# Design review: an antibody Fv against an SCP2 domain-containing protein

The surface this Fv covers on its target, an SCP2 domain-containing protein, consists of largely hydrophobic strand residues together with polar helical residues and loops bearing a tyrosine and lysines. Every structure and binding outcome here is computed rather than measured.

Target sequence: MGLNKSKDIKEMRKFDVDLEFGQQWEKHIDEMFSGAKTCEIKTERDKWASTGNICIEIESYGKPSGLTSTEAELWVHNLVKDGELCCSLVFNTDKLRAVMEDMKPYTVMGGDHKASKMHLVNIQKLLKQVGS

Starting design: VH: EVQLVESGGGLVQPGGSLRLSCAASGFTISDYWIHWVRQAPGKGLEWVGAIDPDDKLFNYADSVKGRFTISADTSKNTAYLQMNSLRAEDTAVYYCARDLSQEVPGYFEYWGQGTLVTVSS VL: DIQMTQSPSSLSASVGDRVTITCRASQVIDDDLAWYQQKPGKAPKLLIYAADTLQSGVPSRFSGSGSGTDFTLTISSLQPEDFATYYCQQNNYLGGTFGQGTKVEIK

Numbering is sequential along each chain. Binder residues carry the prefix VH or VL, and all others belong to the target.

At the start, CDR-H2 meets target K47, C55, Y106 to M109 and K114, while CDR-H1 rests on V108. CDR-H3 reaches the helical residues S50 and T51. VL L94 lies against Y106, and VL D32 forms a salt bridge with K125. Each step modifies the parent sequence, meaning the best design so far.

## Step 1: VH E103S

VH E103, in CDR-H3, rests against target T51. The E103S variant is predicted to bind more avidly than the parent sequence. The serine hydrogen-bonds to the T51 backbone, and its own backbone bonds to N53. A short hydroxyl side chain probably fits this polar patch better than a long, charged one. The mutation is carried forward.

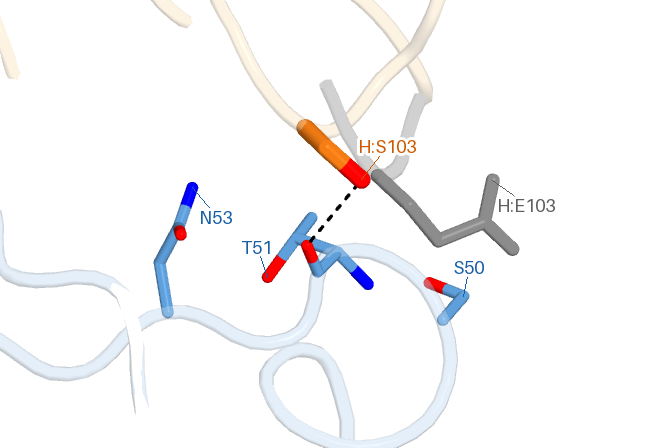
VH E103S near target S50, T51 and N53, with the old side chain gray, the new one orange and target residues blue. Throughout, dashed lines are the polar contacts of just the one model drawn; a bond that most other predictions lack is treated as absent in the text.

## Step 2: VH D52E, VH Q102E and VL N91T

VH D52 in CDR-H2 forms a salt bridge with K47, while VH Q102 in CDR-H3 now only grazes S50, T51 and N53. VL N91 in CDR-L3 hydrogen-bonds to Y106 through both backbone and side chain. As far as predicted binding goes, the combination is beneficial.

VH E52 keeps the salt bridge, VH E102 hydrogen-bonds to S50, and VL T91 retains just the backbone bond. Elsewhere, VH D54 gains a salt bridge with K47 and VH W33 reaches L120. Fuller charge pairing around the lysine may help, though no single mutation can be credited. All three join the parent sequence.

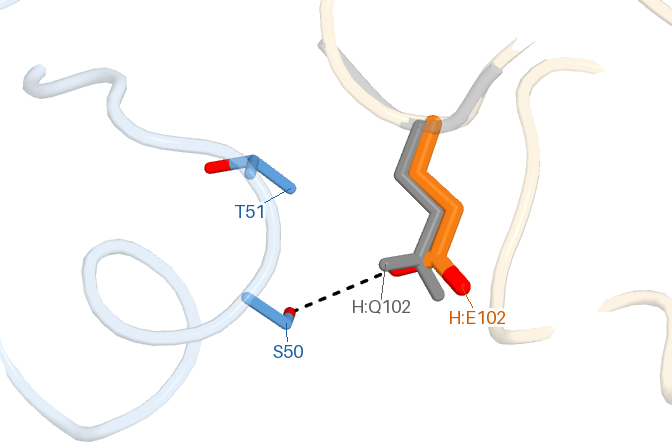
VH Q102E beside target S50 and T51.

## Step 3: VH N59V

VH N59, in CDR-H2, hydrogen-bonds to the T107 backbone. Relative to the parent sequence, N59V is modelled as an equivalent binder. Valine cannot make that bond but leans on V108, so a hydrophobic contact seems to compensate for a polar one. The parent sequence stays unchanged.

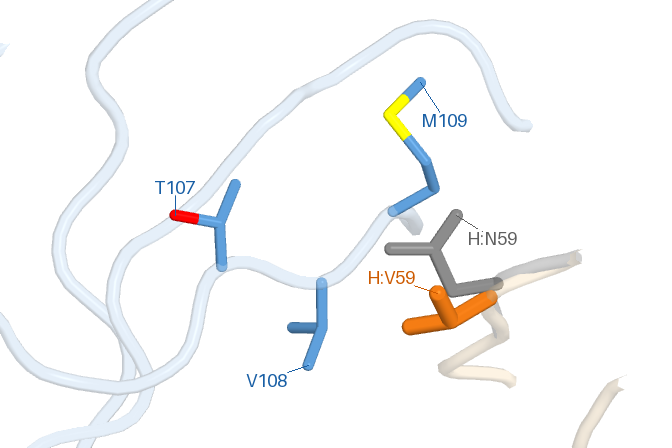
VH N59V near target T107, V108 and M109, with the old binder overlaid on the new pose.

## Step 4: VL T91Y, VL N92K and VL L94P

In CDR-L3, VL T91 makes a backbone hydrogen bond to Y106, VL N92 brushes K104 and Y106, and VL L94 lies against Y106. Should these mutations be made, recognition of the target is expected to deteriorate sharply.

VL P94 contacts Y106 and T107, but VL Y91 loses the hydrogen bond and VL K92 only skims the surface. Although VH V104 gains contact with Y106, the CDR-H3 bonds to S50 and T51 disappear, as does the contact of VH W33 with L120. The altered loop may shift how the whole Fv sits. The set is dropped.

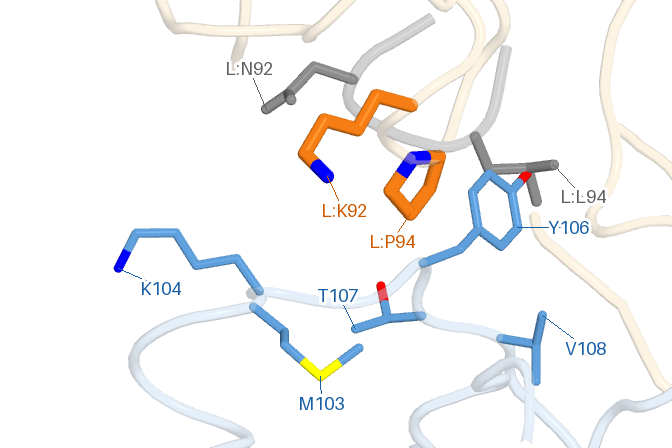
VL L94P and VL N92K with target M103, K104, Y106, T107 and V108.

## Step 5: VH F58Q

VH F58, in CDR-H2, lies against M109 and K114 and shares a backbone-to-backbone hydrogen bond with M109. The computed verdict on F58Q is a large loss. No reliable pose emerges, so the new contacts are unknown. The ring's packing plausibly steadies the backbone pairing, and phenylalanine stays.

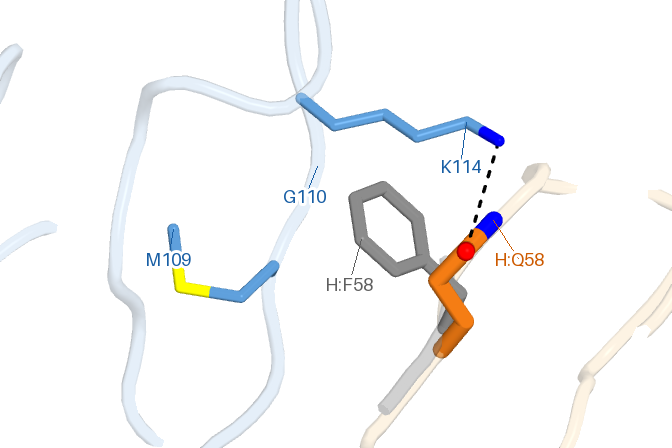
VH F58Q with target M109, G110 and K114.

## Step 6: VH I29V, VH D55L and VL N92K

VH I29 in CDR-H1 has no persistent target contact, VH D55 in CDR-H2 rests on K47, and VL N92 brushes K104 and Y106. This variant is predicted to bind less avidly than the parent sequence.

VH V29 remains out of steady contact, VH L55 still touches K47, and VL K92 gains a hydrogen bond to the M103 backbone. These contacts do not explain the decline, although removing a negative charge beside K47 could contribute. None of the mutations is kept.

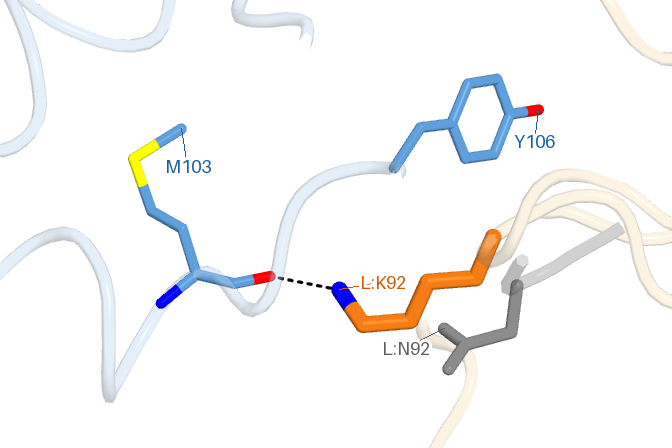
VL N92K near target M103 and Y106.

## Step 7: VH L57G

VH L57, in CDR-H2, sits on the strand residues C55 and V108. Relative to the parent sequence, L57G makes the Fv a far poorer predicted binder. The variant cannot be placed on the target with confidence. Removing the side chain probably uncovers this hydrophobic patch, so leucine is retained.

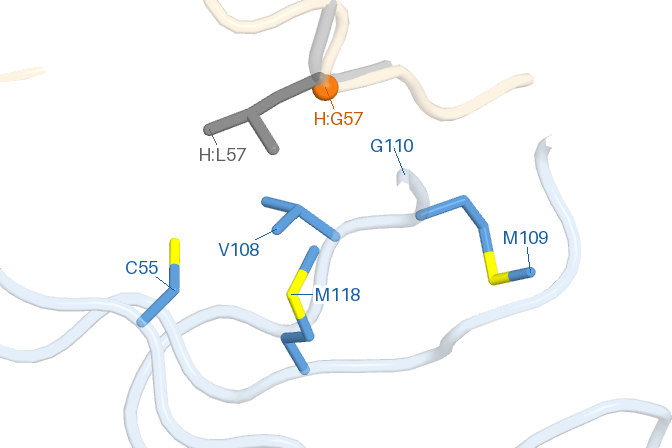
VH L57G overlaid on the earlier design's pose, near target C55, V108, M109 and M118.

## Step 8: VL L94P

VL L94, which rests on Y106, now changes alone. With L94P, recognition of the target is expected to worsen greatly. Proline only grazes Y106, and the hydrogen bonds from VH E102 to S50, VH S103 to T51 and VH P105 to Y106 are lost. Leucine's reach may help seat the neighbouring CDR-H3. The mutation is rejected, and it could by itself account for the loss in step 4.

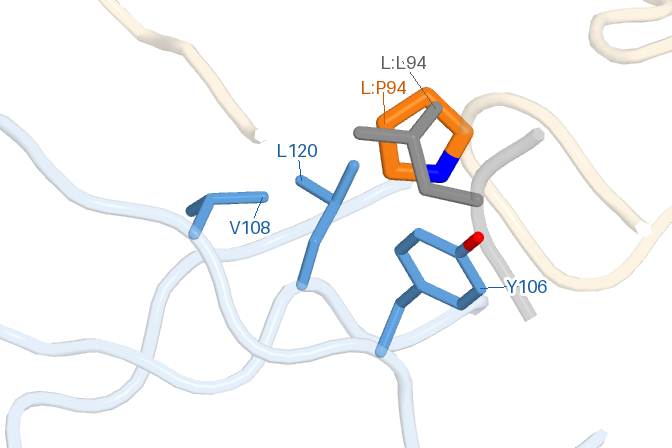
VL L94P near target Y106, V108 and L120, with the old binder overlaid on the new pose.

## Step 9: VH V104T

VH V104, in CDR-H3, makes no lasting contact with the target. The computed verdict on V104T is neutral. Threonine makes none either, and its similar shape probably leaves the loop undisturbed. The parent sequence keeps valine.

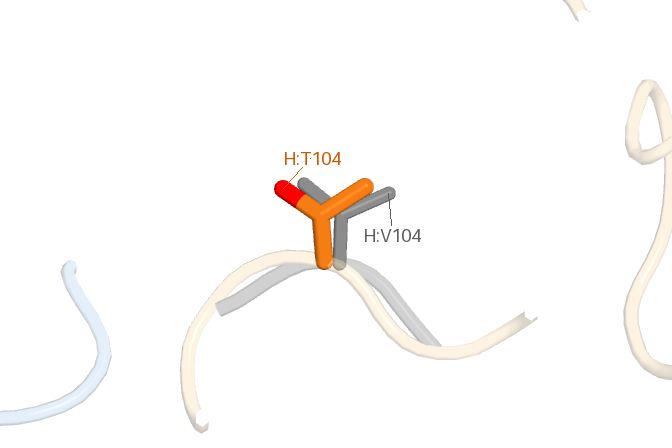
VH V104T, with no target residue close enough to be drawn.

## Step 10: VL L94A

Here VL L94, the CDR-L3 partner of Y106, becomes alanine. The L94A variant is predicted to bind far less avidly than the parent sequence. Alanine only brushes Y106 and V108, and VH L57 loses its contact with V108. Since alanine and proline both fare badly, the missing leucine side chain is a likelier cause than proline's rigidity alone. Leucine stays.

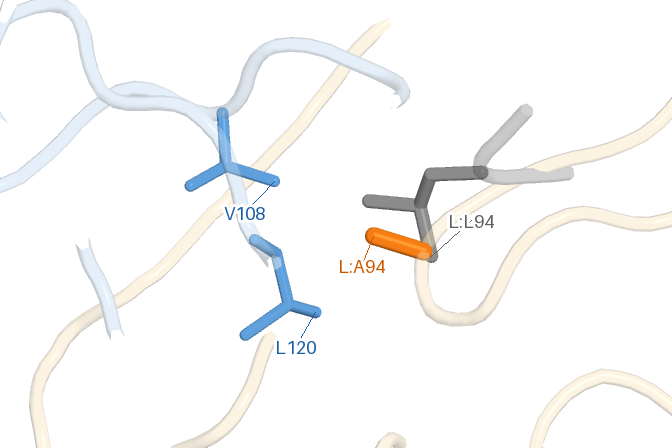
VL L94A near target V108 and L120, with the old binder overlaid on the new pose.

## Step 11: VH F58I

This mutation exchanges the VH F58 ring, which contacts M109 and K114, for a branched aliphatic group. As far as modelled binding goes, F58I is strongly detrimental. There is no dependable pose to inspect, but hydrophobicity alone appears insufficient here, and the flat ring may matter. The mutation is discarded.

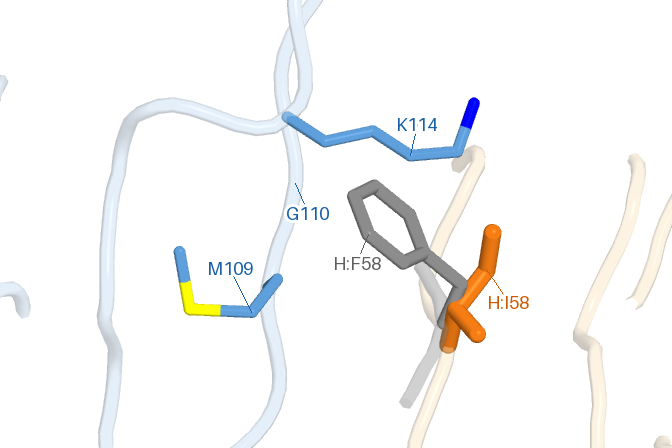
VH F58I beside target M109, G110 and K114.

## Step 12: VH F58G

Glycine removes the VH F58 side chain from M109 and K114 altogether. Relative to the parent sequence, F58G yields a much poorer predicted binder, with no trustworthy pose. Glycine could in principle still form the backbone bond to M109, which suggests that this bond needs the ring's support. Phenylalanine is kept.

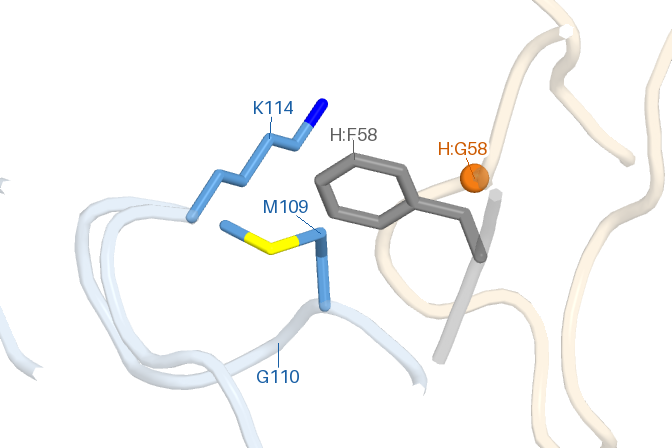
VH F58G overlaid on the earlier design's pose, near target M109, G110 and K114.

## Step 13: VH W33F, VL L94P and VL G95P

VH W33 in CDR-H1 covers V108 and L120. In CDR-L3, VL L94 meets Y106 and VL G95 has no stable contact. Should all three change, predicted recognition deteriorates severely.

VH F33 retains both contacts, VL P94 rests on T107 instead of Y106, and VL P95 gains no steady contact. VH P105 and VL T91 lose their backbone bonds to Y106. Because VL L94P is damaging alone, the other two mutations cannot be judged. The set is not adopted.

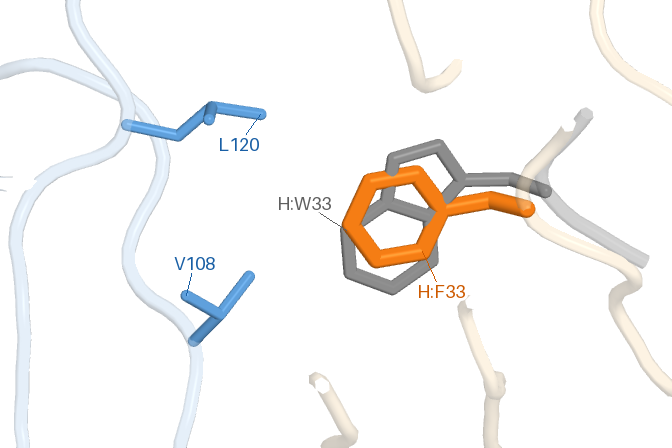
VH W33F with target V108 and L120.

## Step 14: VH L57A

VH L57, lying over C55 and V108, is trimmed to a methyl group. The computed verdict on L57A is a large loss, and the pose is uncertain. Together with the glycine result, this points to lost hydrophobic bulk more than added flexibility. Leucine remains.

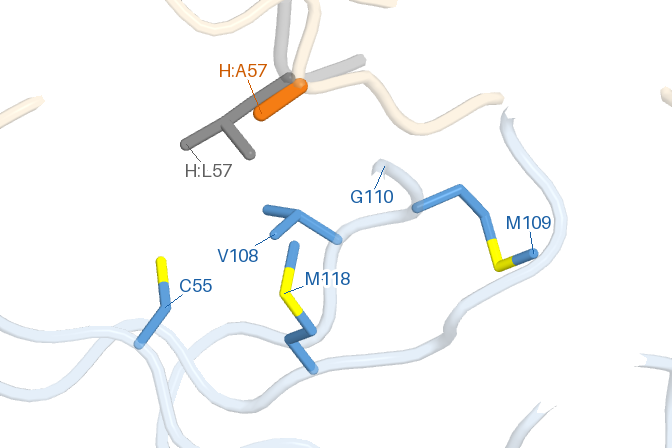
VH L57A with target C55, V108, M109 and M118.

## Step 15: VH W33A

The VH W33 indole spans V108 and L120. The W33A variant is expected to bind far less avidly than the parent sequence. No convincing pose is found, presumably because alanine is too small to cover these hydrophobic strand residues. Tryptophan is retained.

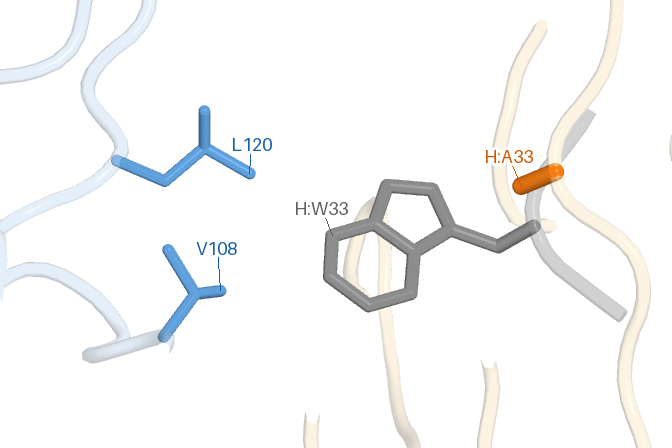
VH W33A beside target V108 and L120.

## Step 16: VH E52I, VH D54N and VH L57R

In CDR-H2, VH E52 and VH D54 form salt bridges with K47, while VH L57 covers C55 and V108. For predicted binding, the combination is highly detrimental, leaving no reliable pose. It removes the lysine's salt-bridge partners and puts a charge at a hydrophobic contact. Either could be responsible, and the set is rejected.

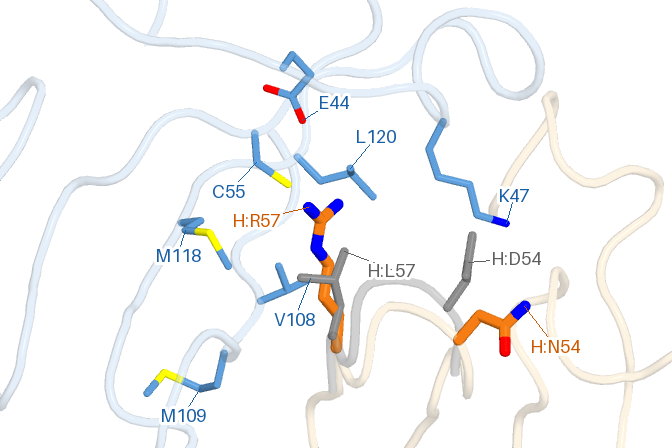
VH L57R and VH D54N with target residues including E44, K47, C55 and V108.

## The resulting design: VH D52E, VH Q102E, VH E103S and VL N91T

The best design is the one produced in step 2. It is predicted to bind far better than the starting design, with moderate confidence in the modelled interface.

Final sequences: VH: EVQLVESGGGLVQPGGSLRLSCAASGFTISDYWIHWVRQAPGKGLEWVGAIEPDDKLFNYADSVKGRFTISADTSKNTAYLQMNSLRAEDTAVYYCARDLSESVPGYFEYWGQGTLVTVSS VL: DIQMTQSPSSLSASVGDRVTITCRASQVIDDDLAWYQQKPGKAPKLLIYAADTLQSGVPSRFSGSGSGTDFTLTISSLQPEDFATYYCQQTNYLGGTFGQGTKVEIK

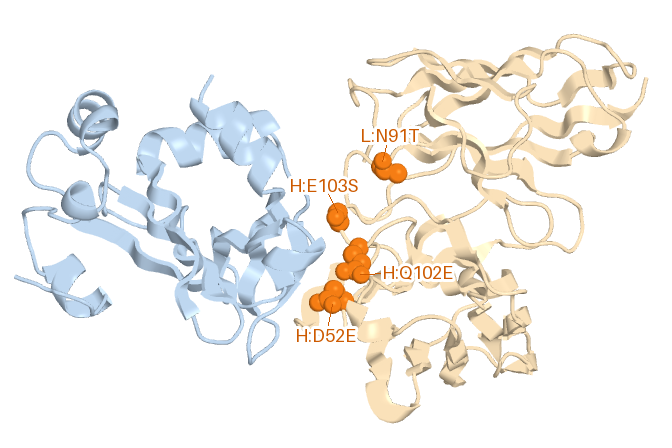
The whole final complex, with the target pale blue, the binder pale orange and side chains that differ from the start as orange spheres.

## What this target wants from a binder

The predictions favor substantial hydrophobic side chains over the strands and adjoining loops: VH W33 on V108 and L120, VH L57 on C55 and V108, aromatic VH F58 on M109 and K114, and VL L94 on Y106.

Around these, they favor a small hydrogen-bonding serine at VH 103 and intact backbone bonds from VH P105 and VL T91 to Y106. Acidic VH E52 and VH D54 beside K47, and VH E102 beside S50, also appear suitable, though that evidence comes from combined mutations. VH 59 tolerates valine and VH 104 threonine, without predicted gain.

The predictions argue against shrinking VH L57 or VL L94, cutting VH W33 to alanine, or giving up the VH F58 ring. More tentatively, they discourage removing negative charge around target K47.